Student: Which surface does this minibinder cover on its target, the FAD:protein FMN transferase of Gilliamella apicola?

Target: MGFKDANIPTTNSLQACLNLINPYNVHLRNDEQTIYLSKKGVEINLGGNVLNIGCSPIHDKGYWSVGIQNPSKTRGNIISVLMVKNVSVVTSGIYERCFKVDNKIFHHLFDTNTGMLINTNIASVTIIANKSIDAEVWSTAGFQSSVEKAIDYLSKQKNIEFVVIDNCGKHYYSKGLIKKINIFIF

Starting binder: MIRIRPRGEDGSIIDEYLIPTREGLTIRVRSITVERDDETDTISILIIFEYSDGTTATLDAVFNLN

Here is the predicted structure of the unmutated complex.
Amino acid sequence: MGFKDANIPTTNSLQACLNLINPYNVHLRNDEQTIYLSKKGVEINLGGNVLNIGCSPIHDKGYWSVGIQNPSKTRGNIISVLMVKNVSVVTSGIYERCFKVDNKIFHHLFDTNTGMLINTNIASVTIIANKSIDAEVWSTAGFQSSVEKAIDYLSKQKNIEFVVIDNCGKHYYSKGLIKKINIFIF
Amino acid sequence: MIRIRPRGEDGSIIDEYLIPTREGLTIRVRSITVERDDETDTISILIIFEYSDGTTATLDAVFNLN
Repeated sequence: MGFKDANIPTTNSLQACLNLINPYNVHLRNDEQTIYLSKKGVEINLGGNVLNIGCSPIHDKGYWSVGIQNPSKTRGNIISVLMVKNVSVVTSGIYERCFKVDNKIFHHLFDTNTGMLINTNIASVTIIANKSIDAEVWSTAGFQSSVEKAIDYLSKQKNIEFVVIDNCGKHYYSKGLIKKINIFIF
Repeated sequence: MIRIRPRGEDGSIIDEYLIPTREGLTIRVRSITVERDDETDTISILIIFEYSDGTTATLDAVFNLN
């Protein structure tokens, strides 16, 4: 016998739903994968996972421009730009964590007590770190049930800076980010 | 397949790598490591990709800057 709440599938049904979705859990898609090589520096951009080393040969101050995906639009549409050097930048978006059943879109987050989907007001988490694995780990771990909880959790980590974007497009920054990194919002 | 095409300073594509997609699995970047060797004037790139079943694929490449 399944759940008493008819709108949420049983555990086996949840597994079937997850197996049926488009690969929204994929951080990589067959598009916009770049590696840029120069004597001054290197930039690798793999589906929102960016690492740059050294200086951009294009910008006369040597900064790399790294776009943050607009979480309410299709890939390739940015909402803001970070000017950075020698960092990894990883963005995890709610749009990469959804699945679709019967024209309804569901998130990864479930309330373990009720089996009901829970909404978060976080649309994306962007982490800036010196090491790629740290940026990847914290972009995922920063996806909490609310922006407030994400800020509290991420602010305890000394080796990262962050940008959290809510479902209305509002940006929330780590305290050290503005001192270190120019950000331009569109 | 996921296609990765490194580009040089002039914007030209200098190589191409194909990372397989697998049925029923998603793929993400686990880590990117870049090392520059000033003695050989080369750049070494190691990218570890992780499929949703925990298995991995790797791009391991060396580029000459000369």

Tutor: It covers the target strand from Q33 to S38, the following loop at K39, a hydrophobic patch including V42, I44, L46 and L51, and a helix bearing S132, I133 and E136. The binder's first strand pairs with that target strand, while its third, fourth and fifth strands supply packing side chains. All the structures and binding effects we discuss are computed, with outcomes resting on an interface score instead of laboratory measurement.

Student: With the starting design as the incumbent, what does the mutation I4->H do?

Tutor: Predicted affinity falls sharply. I4, on the binder's first strand, rests against the target's Q33 and I35. With histidine, the binder cannot be placed reliably, so the new contacts are unknown. A polar ring is probably a poor partner for I35.

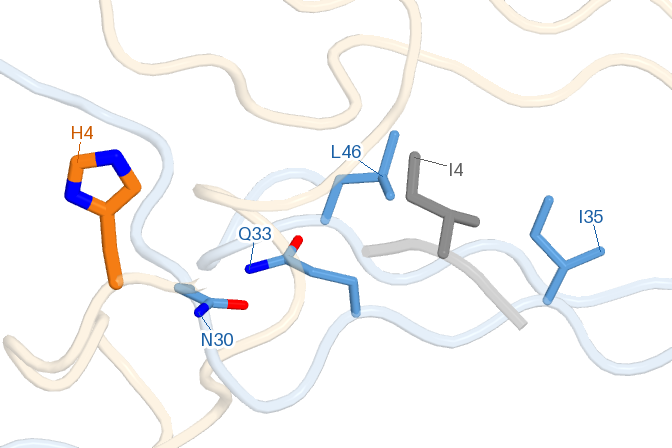
I4->H laid onto the earlier pose near target Q33 and I35, with the old side chain gray, the new one orange and target residues blue. The close-ups each come from a single predicted structure, whose polar contacts are dashed; some don't hold up in repeat predictions, and the text doesn't count them.

Student: What about I43->E?

Tutor: That candidate is inferior by the score. I43 on the fourth strand covers the target's V42, and the glutamate version has no dependable binding geometry. Burying a charge against valine is the likely cost.

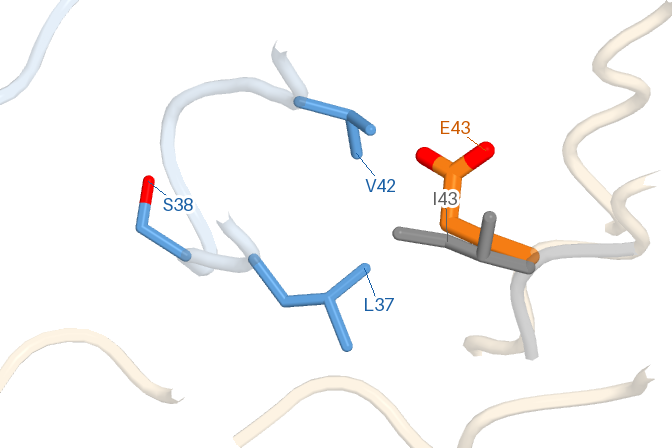
I43->E beside target L37, S38 and V42.

Student: And I47->G, along the same strand?

Tutor: It is predicted to weaken binding. I47 meets the target's L46, and glycine has no side chain to do that job. It may also loosen the strand, though the candidate's placement is too uncertain to tell.

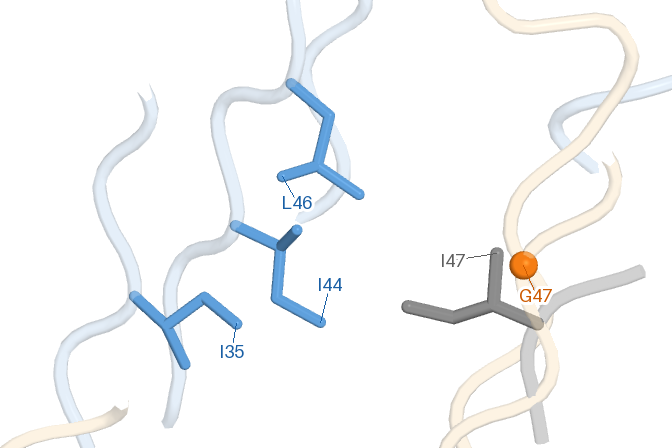
I47->G with target I35, I44 and L46.

Student: How does R22->Y fare?

Tutor: Predicted affinity rises, making this the incumbent. Neither arginine nor tyrosine at this loop position keeps a consistent contact with the target, and binder T26 loses its contact with target N25. The contacts do not explain the gain.

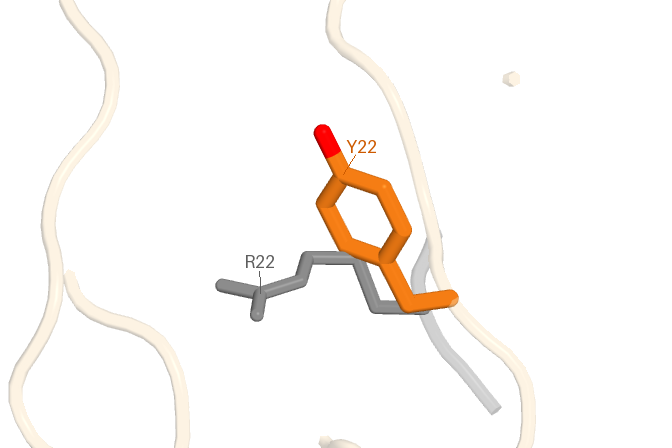
R22->Y, with no target residue near enough to draw.

Student: With Y22 in place, what comes of S31->N?

Tutor: It is predicted to stabilize the complex and is carried forward. Serine on the third strand only grazes the target's S132 and I133. Asparagine lies against I133 and hydrogen bonds to its backbone, suggesting that the longer amide spans a gap serine cannot. Binder I43 also picks up target L37.

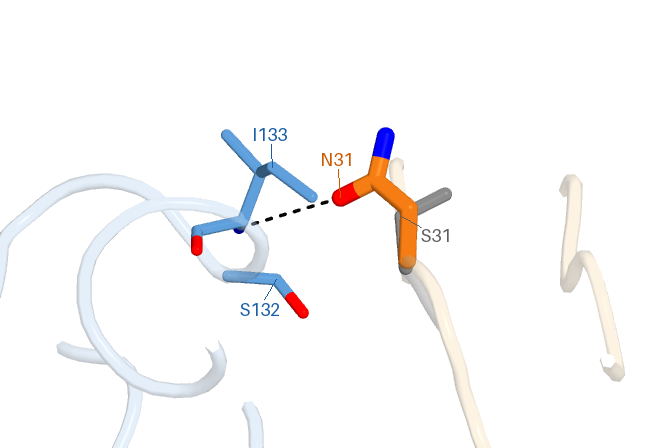
S31->N next to target S132 and I133.

Student: What happens with V34->L?

Tutor: The candidate is far inferior by the score. Valine on the third strand fits against the target's L51 and I53, whereas leucine meets V42 and I44 and the binder shifts. Binder R7 gains target Y36, but binder P6 loses I35, V29 loses N49, and R28 loses its salt bridge to E136. The extra bulk seems to push the binder out of position.

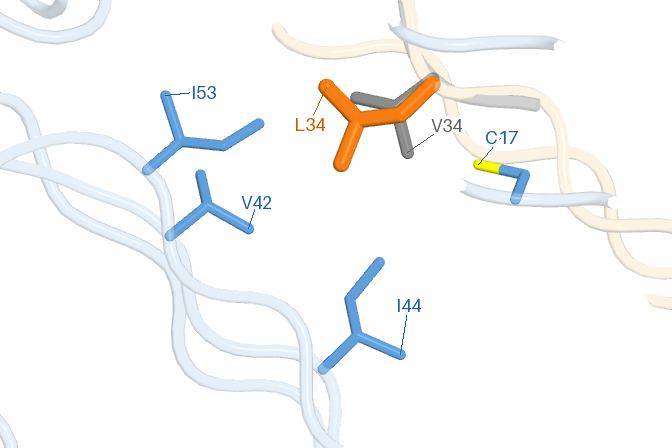
V34->L, with the old binder laid onto the new pose, near target V42, I44 and I53.

Student: And D41->W?

Tutor: This mutation is predicted to strengthen binding, so W41 joins Y22 and N31. Aspartate on the fourth strand hardly reaches the target's K39, while tryptophan leans on it, plausibly because a broad ring suits lysine's hydrocarbon stem. Elsewhere, binder R30 gains a salt bridge with target E136, and binder R36 loses its hydrogen bond to the K39 backbone.

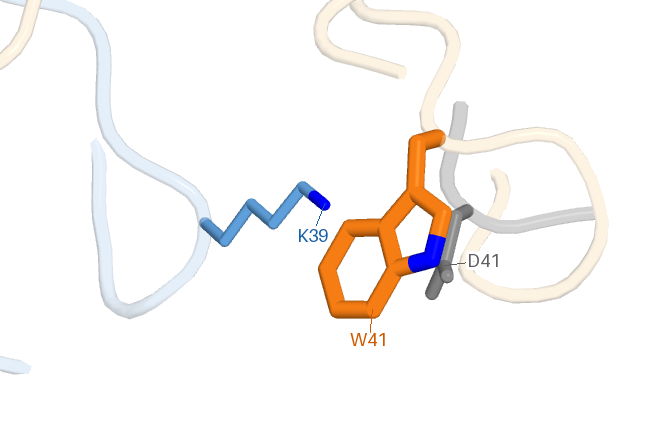
D41->W alongside target K39.

Student: What is the effect of L65->Q?

Tutor: Predicted affinity falls steeply. From a binder loop, leucine nestles against the target's S38 and K39, which glutamine merely brushes. Binder R36 also trades a hydrogen bond to the backbone of target K40 for contact with I53. The polar amide apparently cannot replace leucine's close nonpolar fit.

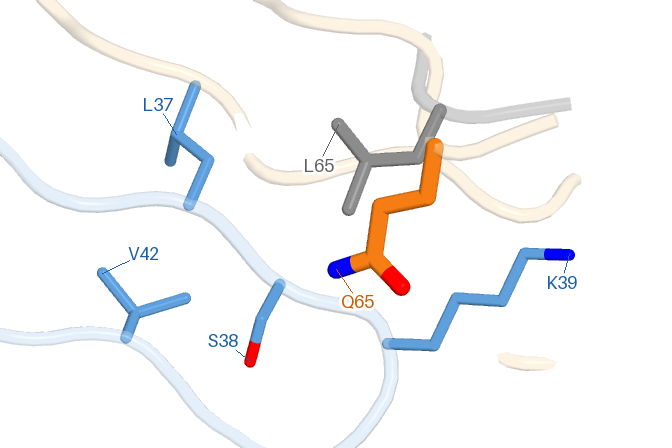
L65->Q near target L37, S38 and K39.

Student: How about E9->M?

Tutor: It is predicted to destabilize the complex. E9, in the loop after the first strand, touches target S38 and shares a backbone hydrogen bond with L37. Methionine keeps S38 and adds target P57 and I58, while binder R7 gains Y36, but the L37 bond disappears. That pairing may be worth more than the added packing.

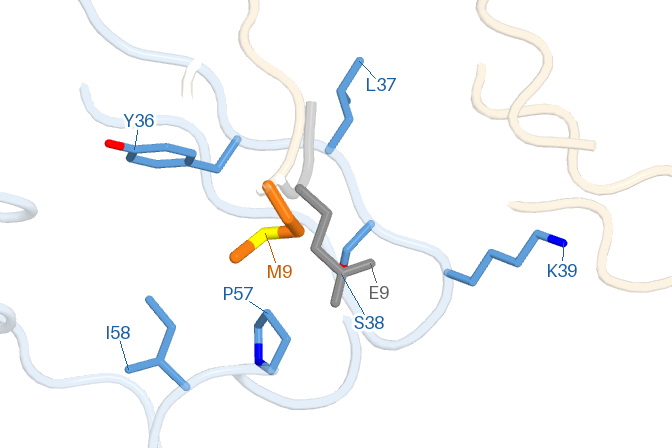
E9->M among target L37, S38, P57 and I58.

Student: Where does R3->K land?

Tutor: About level with the incumbent, so R3 stays. Either residue on the first strand only skims target Q33, and exchanging positive side chains at the fringe presumably changes little.

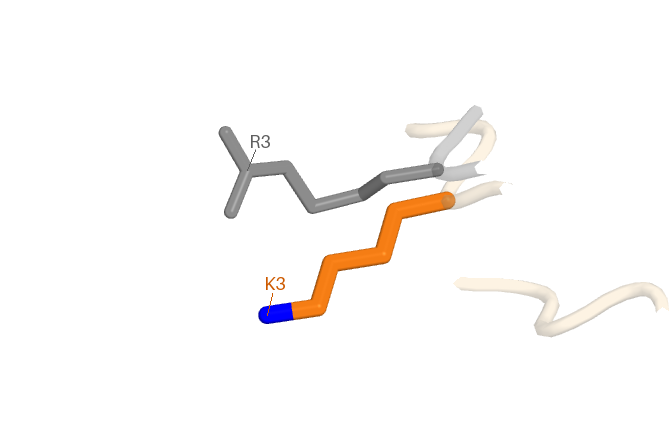
R3->K, with no target residue within drawing range.

Student: What does L65->F give?

Tutor: A large fall in predicted affinity. Leucine's fit against target S38 and K39 gives way to a complex with no trustworthy arrangement. Taken with the glutamine result, this suggests that the site needs leucine's size and shape as well as its hydrophobicity.

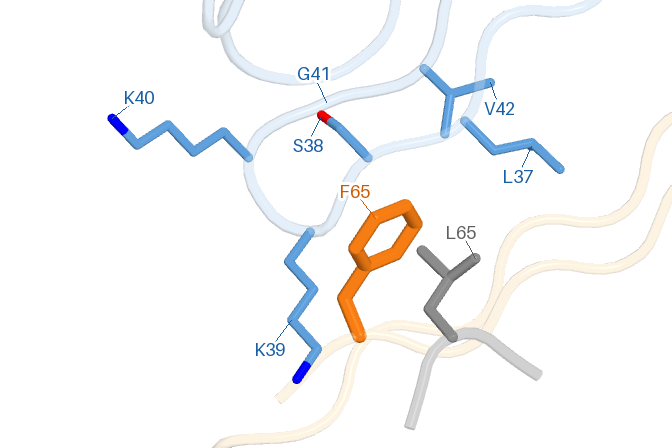
L65->F laid onto the earlier pose, beside target residues L37 through V42.

Student: And R7->V?

Tutor: Predicted binding is essentially unchanged, and R7 is retained. Both residues hydrogen bond from the first strand to target I35 and L37, backbone to backbone, which probably explains why the side chain can vary. Valine's added contact with target Y36 brings no clear benefit.

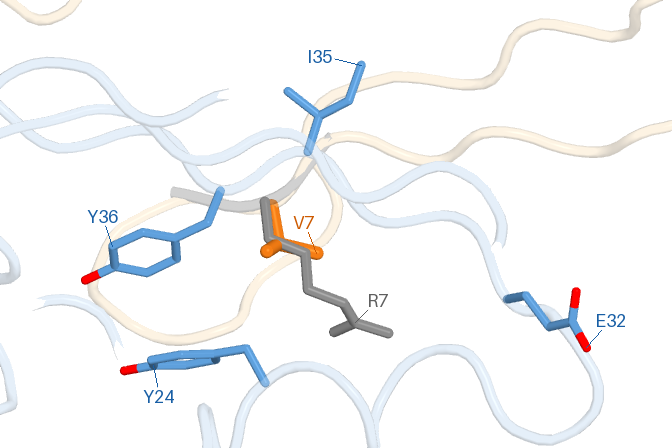
R7->V near target I35 and Y36.

Student: How does R30->Q compare?

Tutor: It is predicted to weaken binding greatly. In the incumbent, R30 on the third strand forms a salt bridge with target E136. Neutral glutamine cannot supply that charge, a plausible cause, although its own contacts cannot be assigned with confidence.

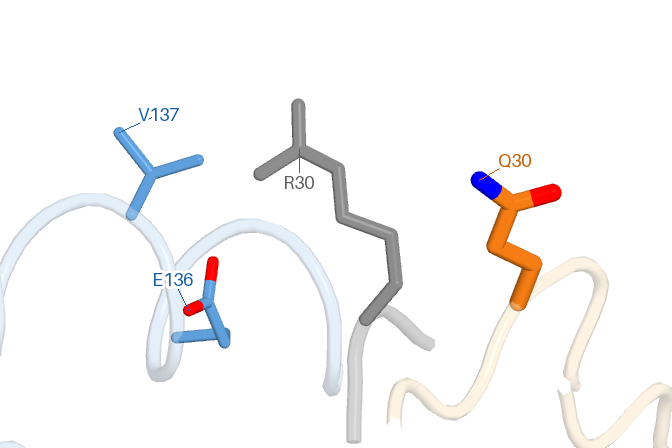
R30->Q laid onto the earlier pose, with target E136 and V137.

Student: What follows from I45->N?

Tutor: By the score, a far inferior candidate. I45 on the fourth strand sits against target I44, and with asparagine the binder's position becomes uncertain. An amide there would probably shed water without finding hydrogen bond partners.

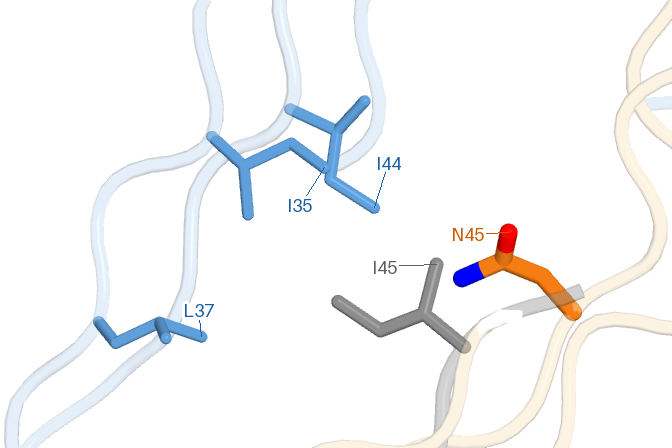
I45->N laid onto the earlier pose, facing target I35, L37 and I44.

Student: And P6->V?

Tutor: It is superior by the score and becomes the incumbent. Proline on the first strand contacts target I35, while valine reaches both I35 and L37. Binder R5 gains backbone pairing with target Q33 and I35, and binder E9 gains a backbone hydrogen bond to Y36, although the salt bridge between R30 and target E136 is lost. Proline lacks an amide hydrogen and distorts strands, so valine likely permits more regular pairing.

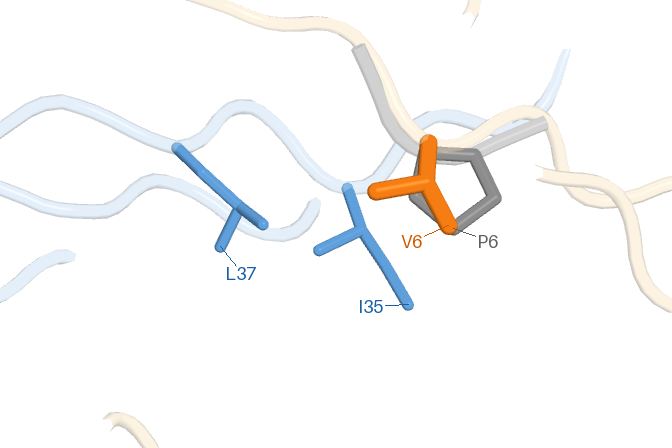
P6->V against target I35 and L37.

Student: Which design is best overall?

Tutor: The one combining P6->V, R22->Y, S31->N and D41->W. It is far superior to the start by the score, and its interface is predicted with confidence.

Final binder: MIRIRVRGEDGSIIDEYLIPTYEGLTIRVRNITVERDDETWTISILIIFEYSDGTTATLDAVFNLN

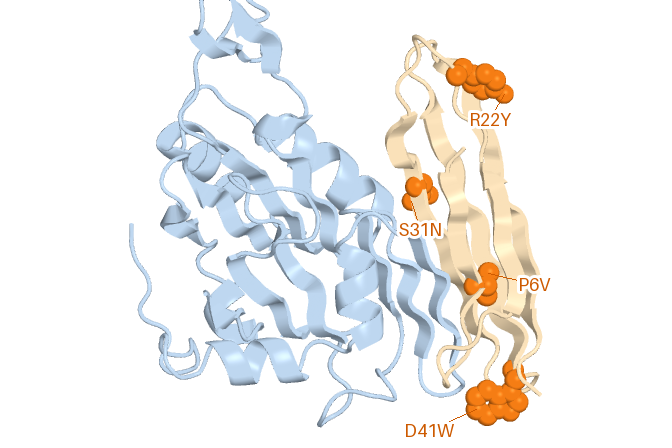
The final complex, with the target pale blue, the binder pale orange and the side chains that differ from the start as orange spheres.

Student: So what does this target want from a binder?

Tutor: The predictions favor a regular strand edge, with binder R5, R7 and E9 pairing through their backbones with target Q33, I35 and L37, and valine in place of proline at position 6. Beside it, they favor branched hydrophobic side chains at binder I4, V34, I43, I45, I47 and L65. Binder V29, I32, F49 and F63 also cover the hydrophobic surface, though no candidate tests them.

Around the rim, they favor an amide at 31 for the target's I133 backbone, a broad ring at 41 for K39, and positive charge near E136. Binder R28 makes that salt bridge in the final design, and arginine is preferred to glutamine at 30, even though its bridge does not persist. The changes to avoid, by these predictions, are polar residues or glycine over the hydrophobic patch, extra bulk at 34 or 65, and added packing that costs backbone pairing.